Side-chain swaps in a nanobody against tRNA pseudouridine synthase C

The target, tRNA pseudouridine synthase C from Gammaproteobacteria (possibly one domain of it): MLEILYQDPWLVAVNKPAGWLVHRSWLDRDEKVVVMQTVRDQIGQHVFTAHRLDRPTSGVLLMGLSSEAGRRLAQQFRAAPHP

The starting binder, a 125-residue nanobody: QVQLVESGGGSVQAGGSLRLSCAASGSTSSIIEMGWFRQAPGKEREGVAALDTDDLTTYYANSVKGRFTVSLDNAKNTVYLQMNSLKPEDTALYYCAARPLFFRSSDDPTENLYWGQGTQVTVSA

Backbone model:
């Protein structure tokens, strides 16, 4: 189970542990520590990527709870670099 | 909106080598995974190789490990498949594929991928 830090109708924020993948490769069929599927199953609805963290990195991961929310979040990560 | 264009296919005798290229254009900064699938006549399309575009981790099907190498040239937004020690069973239509940053959670790993048109590789005995 992942720690959910925040959730509203548009997005969910989770604390991604180090060693977890955000998404699974099409050739990595046996990987079980995958944030997207775990959160989907935990909250009972699909999640949409907006950004990602590398496998060894821990931190706050934001995901959309609808196609439109995910798309808008992804645009914000692309448009606004953060030091 | 990502477009993928493969090249480098052709005919070669068993034991030979070929290098496939896939040039990506459009919104390429949003691609998080690139690689290759293939489909032989009468068979299901299968994954061959994949590369994470951020940390450059590579994945291979067991049937090609040690013979094929996937690599990325970020400056050209081009992924390559170096195919060595080719066998007749490698004969297939090879497709470039790319995963966008934005996609929904799914149990189907190929959902929402961008695909190229395919390039034919034929390996004769």
């Amino acid at each position: 189970m992942l720690e959910i830090l925040y959730q509203d109708p548009w997005l969910v924020a989770v604390n991604k542990p180090a060693g977890w993948l955000v998404h699974r490769s099409w050739l990595d069929r046996d990987e079980k520590v995958v944030v997207m599927q775990t959160v989907r199953d935990q909250i009972g609805q699909h999640v949409f990527t907006a950004h990602r963290l590398d496998r060894p990195t821990s931190g706050v991961l934001l995901m959309g709870l609808s196609s439109e929310a995910g798309r808008r979040l992804a645009q914000q990560f692309r448009a606004a670099p953060h030091p | 909106q990502v477009q993928l264009v493969e090249s480098g296919g052709g005919s070669v005798q068993a034991g030979g080598s070929l290098r496939l290229s896939c040039a990506a254009s459009g919104s390429t900064s949003s691609i998080i995974e690139m690689g290759w699938f293939r489909q032989a006549p009468g068979k299901e399309r299968e994954g061959v190789a994949a590369l994470d575009t951020d940390d450059l981790t590579t994945y291979y099907a067991n049937s090609v490990k040690g013979r094929f190498t996937v690599s990325l040239d970020n400056a050209k937004n081009t992924v390559y498949l170096q195919m060595n020690s080719l066998k007749p069973e490698d004969t297939a239509l090879y497709y470039c594929a790319a995963r966008p940053l934005f996609f929904r959670s799914s149990d189907d790993p190929t959902e929402n991928l961008y695909w190229g048109q395919g390039t034919q590789v034929t390996v004769s005995a």

The site comprised target loops spanning His23 to Arg29 and His46 to Asp54, together with helical residues including Met36, Gln37, Arg40 and Arg78. The binder laid its CDR3 loop along target residues His46 to His51, while its CDR and framework side chains surrounded target Trp26. Numbering is sequential along each chain and follows no antibody scheme.

All structures and outcomes were computed, not measured, with each effect drawn from comparing predicted interfaces. Each design was built on the running best and compared with it.

1. Following F102G, predicted binding to the target was enhanced. In CDR3, the binder's Phe102 had rested against target Phe48, Ser67, Gly70 and Arg71. Glycine gave up that packing, but its backbone hydrogen-bonded to target Thr49, a role that binder Leu101 lost. Binder Ser105 also gained a backbone bond to target Arg40. Glycine's flexibility probably let the loop settle against the target's main chain. This became the running best.

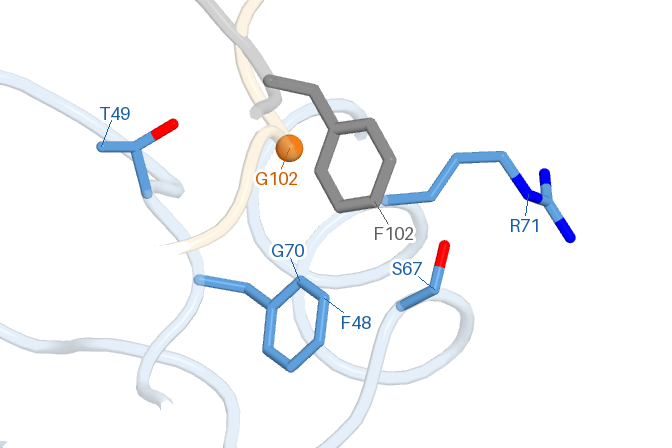
F102G beside target Phe48, Thr49 and Arg71, with the old side chain in gray, the new in orange and target residues in blue. These views use one predicted model apiece and draw its polar contacts as dashes; some don't hold up in repeat predictions, and the text doesn't count them.

2. What the S29Y+G102F+F103Y variant did to predicted binding, relative to the running best, was reduce it. The binder's Tyr29 in CDR1 packed and hydrogen-bonded with target Arg78, which serine had only grazed. Its Tyr103 bonded to target His23 but stopped packing on Thr49. Restoring binder Phe102 recovered the old packing at the cost of glycine's bonds to target Thr49. That reversal plausibly contributed, though the three swaps were not separated here.

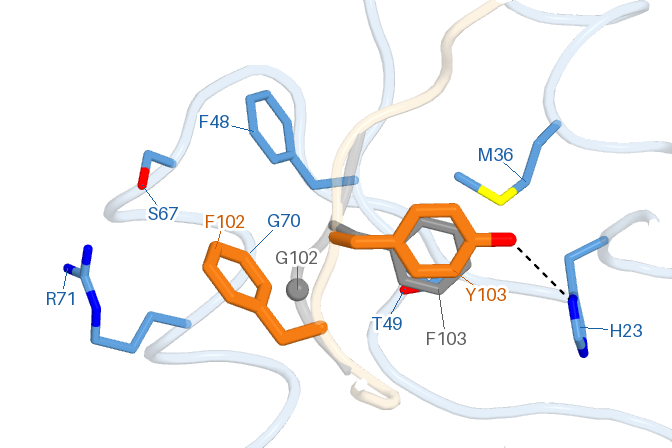
F103Y and G102F among target His23, Met36, Phe48, Thr49 and Arg71.

3. With F103W installed, the nanobody was predicted to be an inferior binder. Its Phe103 had nestled against target His23, Met36 and Thr49 while bonding to Thr49 through the backbone. Tryptophan lost the His23 contact and part of that bonding, suggesting that the larger ring fitted the space poorly.

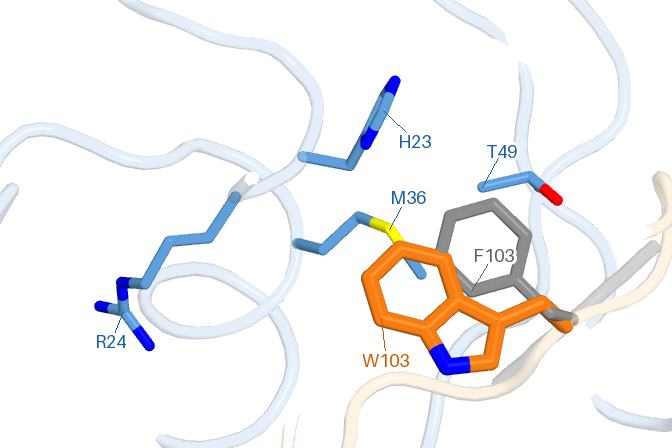
F103W with target His23, Met36 and Thr49.

4. Introducing G102Y into the binder decreased its predicted affinity. Tyrosine covered the same target patch as the original phenylalanine and added hydrogen bonds to target Ser67. Yet the backbone bonds from this position to target Thr49 disappeared. Close main-chain pairing seemed to be worth more here than an aromatic ring's extra contacts.

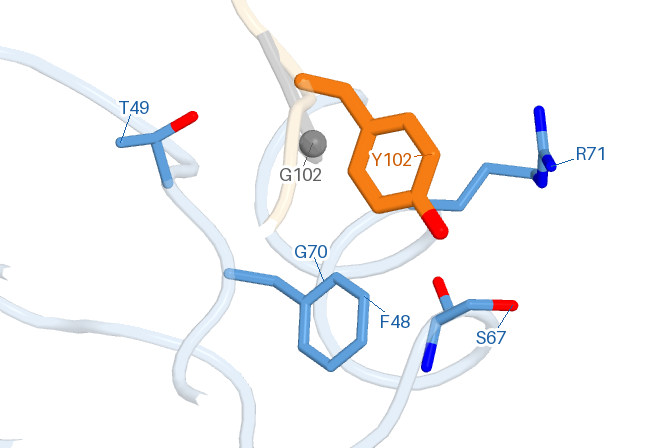
G102Y near target Phe48, Thr49, Ser67 and Arg71.

5. Consider Y59W, which left modelled binding about the same. In the binder's CDR2, tryptophan lay against target Ser25, Leu27 and Asp28 just as tyrosine had. This spot apparently had room for a larger ring but offered it nothing more. Tyrosine stayed.

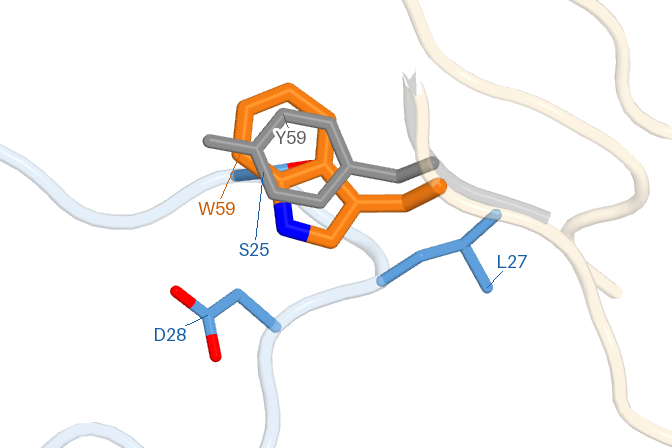
Y59W against target Ser25, Leu27 and Asp28.

6. Following F103Y, predicted binding was reduced. The binder's tyrosine kept phenylalanine's packing and backbone bonds and added a hydrogen bond to target His23, so the contacts did not explain the loss. One possibility is that taking the hydroxyl out of water cost more than its new bond repaid.

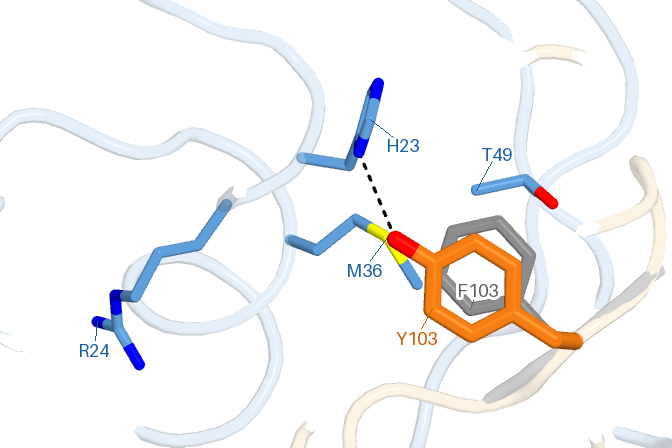
F103Y with target His23, Met36 and Thr49.

7. The effect of I32V+G102R+D107N on predicted binding was to reduce it. The binder's Val32 in CDR1 retained isoleucine's contacts with target His23 and Arg52. Its Arg102 reached target Arg71 and Ala74 but forfeited the backbone bonds to Thr49. Its Asn107 made only a hydrogen bond to target Arg40, where aspartate had formed a salt bridge. Either loss could have mattered, and the result fitted a preference for glycine at binder position 102.

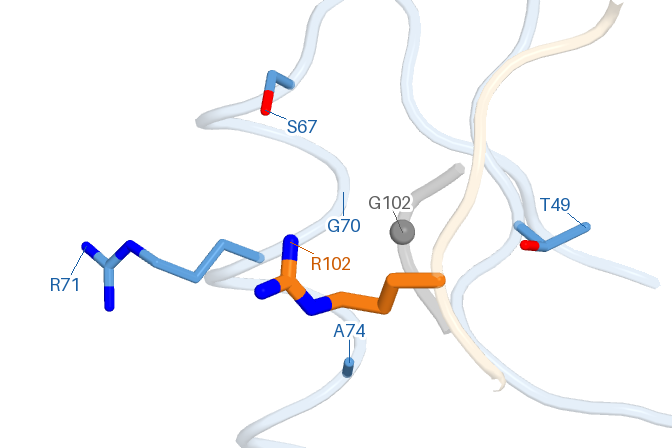
G102R near target Thr49, Arg71 and Ala74.

8. With R104I installed, the nanobody was modelled as a roughly equivalent binder. Isoleucine leaned on target His46 and Phe48, as the binder's arginine had. This CDR3 position seemed to need some side-chain surface for packing, with no requirement for positive charge. The swap was not kept.

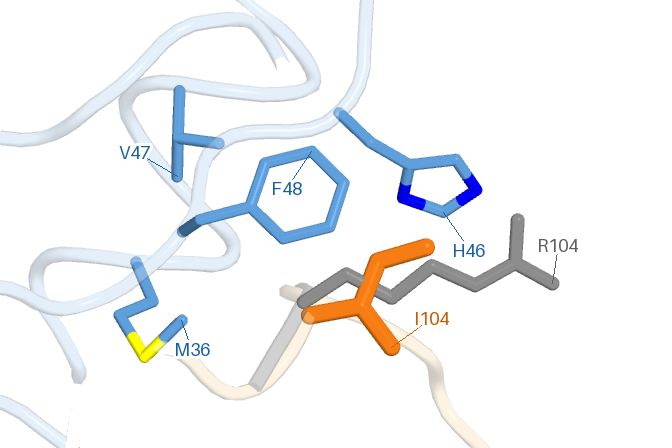
R104I beside target His46 and Phe48.

9. Introducing Y59M increased the binder's predicted affinity. Methionine kept tyrosine's contacts with target Leu27 and Asp28 but let go of Ser25. Elsewhere, binder Pro109 reached target Arg29, and the binder's Asp54 no longer sat close to the target's like-charged Asp54, although binder Glu33 lost a bond to the backbone of target Trp26. Since Y59W had also relieved that charge pairing without benefit, a better fit of the slim, flexible side chain seemed the likelier cause. This became the running best.

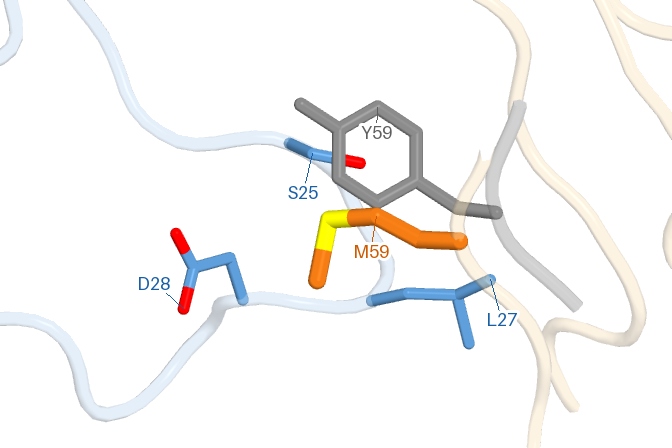
Y59M against target Ser25, Leu27 and Asp28.

10. Now take S106N, which helped predicted binding. Serine and asparagine both bonded to target Gln37 through the backbone, so the new side chain offered no direct explanation. The benefit may have come from a small adjustment of CDR3. Binder Leu101 reached target Ala74, binder Arg104 bonded to target His46, and binder Ser105 traded a backbone bond to target His46 for one to Gln37. This became the running best.

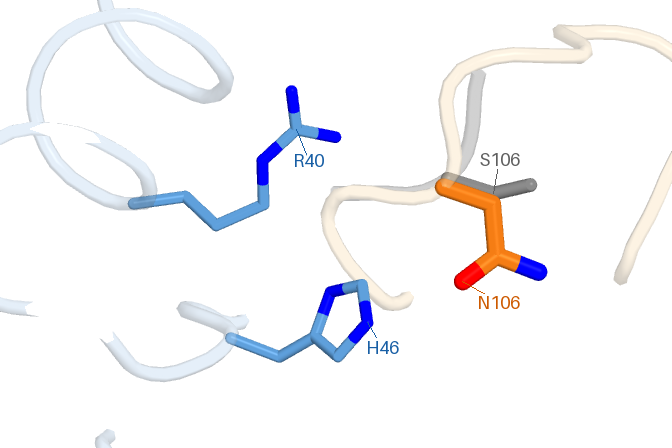
S106N near target Arg40 and His46.

11. Following F103L, computed binding was weakened. The binder's leucine preserved the backbone bonds to target Thr49 but lost phenylalanine's packing on His23, Met36 and Thr49. Tryptophan, tyrosine and leucine had now each fallen short, suggesting that this space suited the size and nonpolar character of a plain phenyl ring.

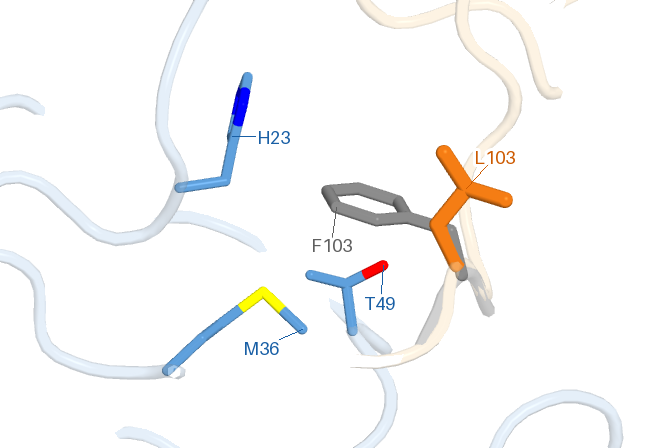
F103L with target His23, Met36 and Thr49.

12. What L113I did to predicted binding was lower it. Both isomers, late in the binder's CDR3, touched target Trp26, and binder Ala97 and Arg99 even gained contacts, leaving the decline unexplained. Isoleucine branches closer to the backbone, which may have made for a less comfortable fit around the target's ring.

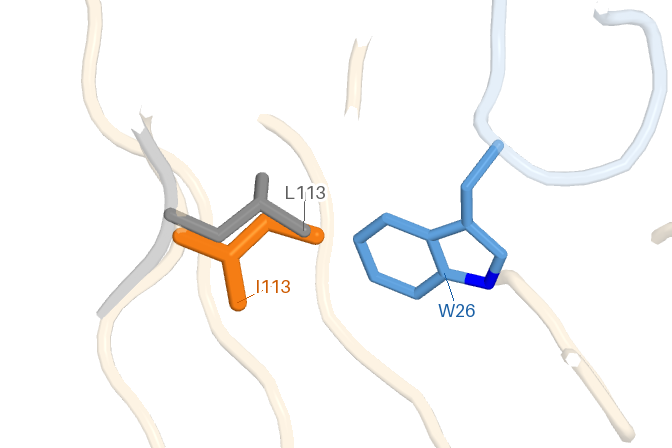
L113I against target Trp26.

13. With E33Q+F103L+D107E installed, the nanobody was predicted to be a far inferior binder. Its Gln33 in CDR1 still touched target Trp26 but lost glutamate's hydrogen bond and packing with Ser25. Its Leu103 again shed the ring's packing. Its Glu107 kept the salt bridge to target Arg40 but lost the salt bridge and backbone bond that aspartate had by then formed with Arg24. F103L alone had been milder, so one or both of the other swaps probably added to the damage.

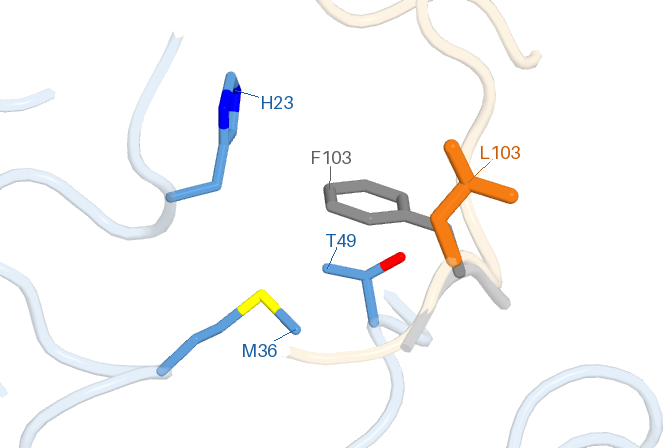
F103L, one of this design's swaps, with target His23, Met36 and Thr49.

14. Introducing D52Y left the binder's predicted affinity essentially unchanged. In CDR2, its Asp52 had formed a salt bridge with target Arg52, whereas tyrosine packed on target His23 and Arg52. Binder Asp55 took over the salt bridge, which may explain why removing the charge cost so little. Aspartate was retained.

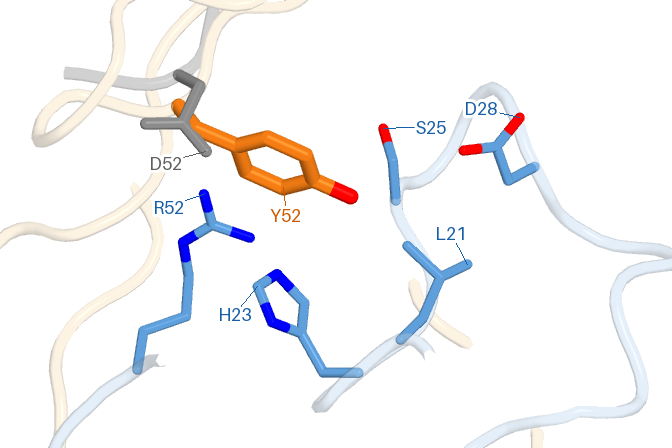
D52Y near target His23, Ser25 and Arg52.

15. Turning to R99N, this swap hurt predicted binding. The binder's Arg99 in CDR3 had only brushed target His23 through Trp26, and asparagine brushed His23 alone. Such faint contacts hardly accounted for the result. The long arginine may have helped support the loop's shape.

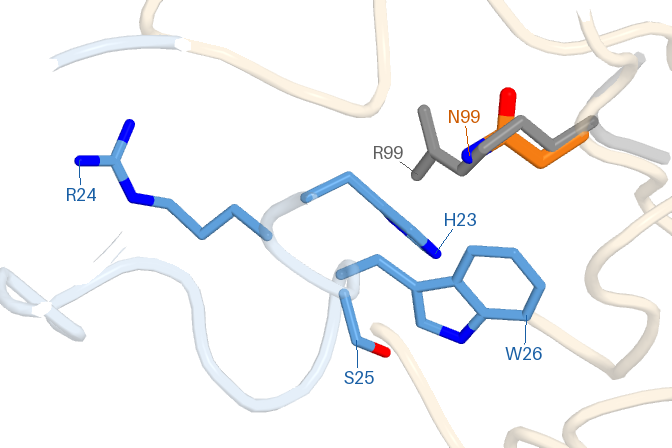
R99N beside the target loop from His23 to Trp26.

16. Following D52E, modelled binding was virtually unaltered. The binder's longer glutamate kept the salt bridge to target Arg52, packed against it and bonded to target His23. Meanwhile, binder Ile32 lost its packing on both residues, so gains and losses may have cancelled. The running best did not change.

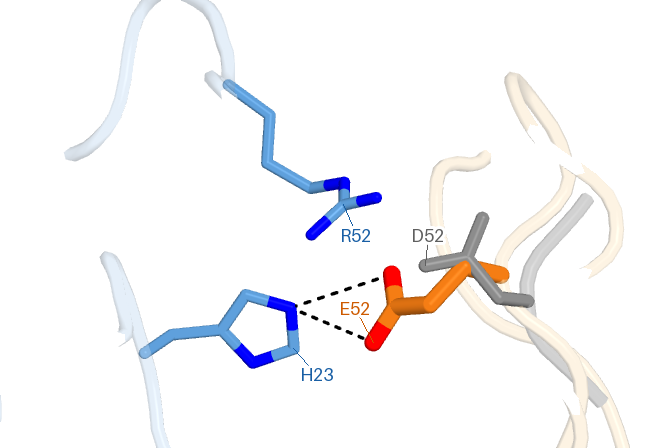
D52E with target His23 and Arg52.

17. What S30T+D55N+R104E did to predicted binding was improve it. The binder's Thr30 in CDR1 stayed peripheral, skimming target Ala74, Gln75 and Arg78. In CDR2, its Asp55 had sat near the like-charged target Asp54, and asparagine turned that encounter into a hydrogen bond. Its Glu104 lost arginine's bond to target His46 but still packed on His46 and Phe48. The binder's own Asp54 gained a salt bridge to target Arg78. Relief of repulsion was a plausible cause, though no swap was tested alone. All three entered the running best.

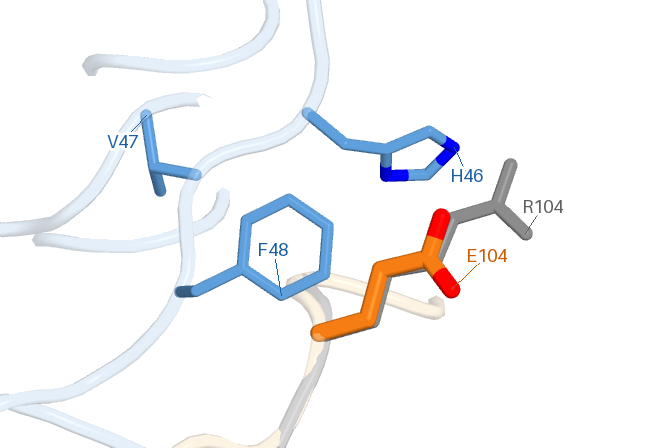
R104E beside target His46, Val47 and Phe48.

18. With I32K installed, the nanobody was expected to be a much poorer binder. Its Ile32 had packed on target His23 and Arg52. Lysine lost that packing and, despite a backbone bond to Arg52, brought a positive charge close to that arginine. Binder Leu101 also came away from target Ala50 and His51. Repulsion probably compounded the loss of nonpolar contact, and the swap was dropped.

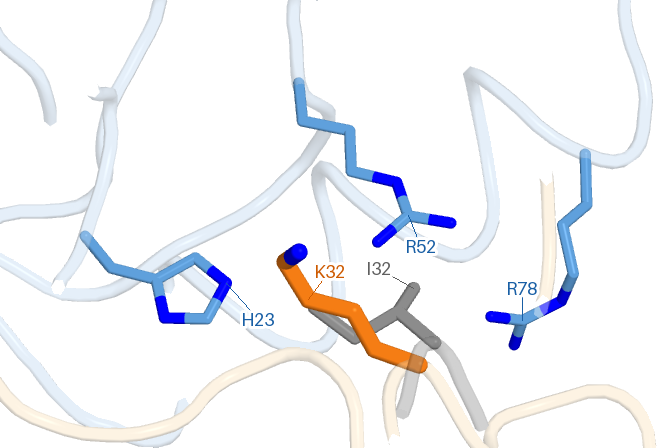
I32K near target His23, Arg52 and Arg78.

The best design overall was number 17, carrying S30T+D55N+Y59M+F102G+R104E+S106N. It was predicted to bind far better than the starting nanobody, with a confidently modelled interface.

Its sequence: QVQLVESGGGSVQAGGSLRLSCAASGSTSTIIEMGWFRQAPGKEREGVAALDTDNLTTMYANSVKGRFTVSLDNAKNTVYLQMNSLKPEDTALYYCAARPLGFESNDDPTENLYWGQGTQVTVSA

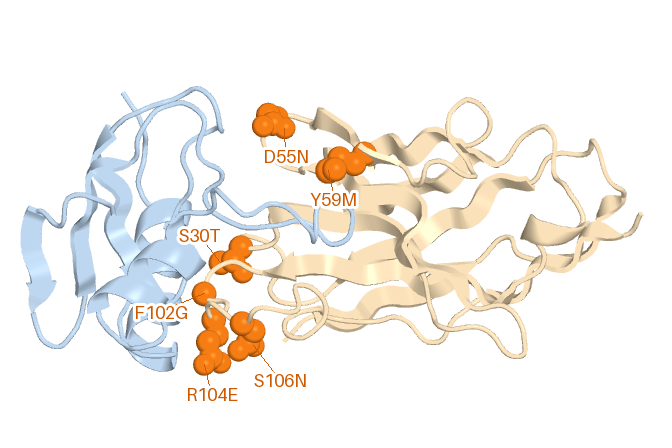
The final complex, with the target in pale blue, the binder in pale orange and side chains that differ from the start as orange spheres.

Overall, the predictions favored a CDR3 whose backbone paired closely with target Thr49 and Val47. That meant glycine at binder position 102 and phenylalanine at 103, against target His23, Met36 and Thr49. Binder Ser105 carried further hydrogen bonds, asparagine was preferred at 106, and Asp107 engaged target Arg24 and Arg40. Binder position 104 tolerated varied side chains that packed on target His46 and Phe48.

Around target Trp26 and its neighbors, the predictions favored the binder's Leu113 and Arg99 and a flexible methionine at 59, with Glu33 bonding to target Ser25. Near target Arg52, they favored a nonpolar side chain at binder position 32 and an acid nearby, although binder position 52 itself was permissive. A neutral hydrogen-bonding residue at binder position 55 appeared to suit target Asp54. They disfavored bulky side chains at binder position 102, every tested replacement for Phe103, isoleucine at 113, asparagine at 99 and, especially, a positive charge at 32.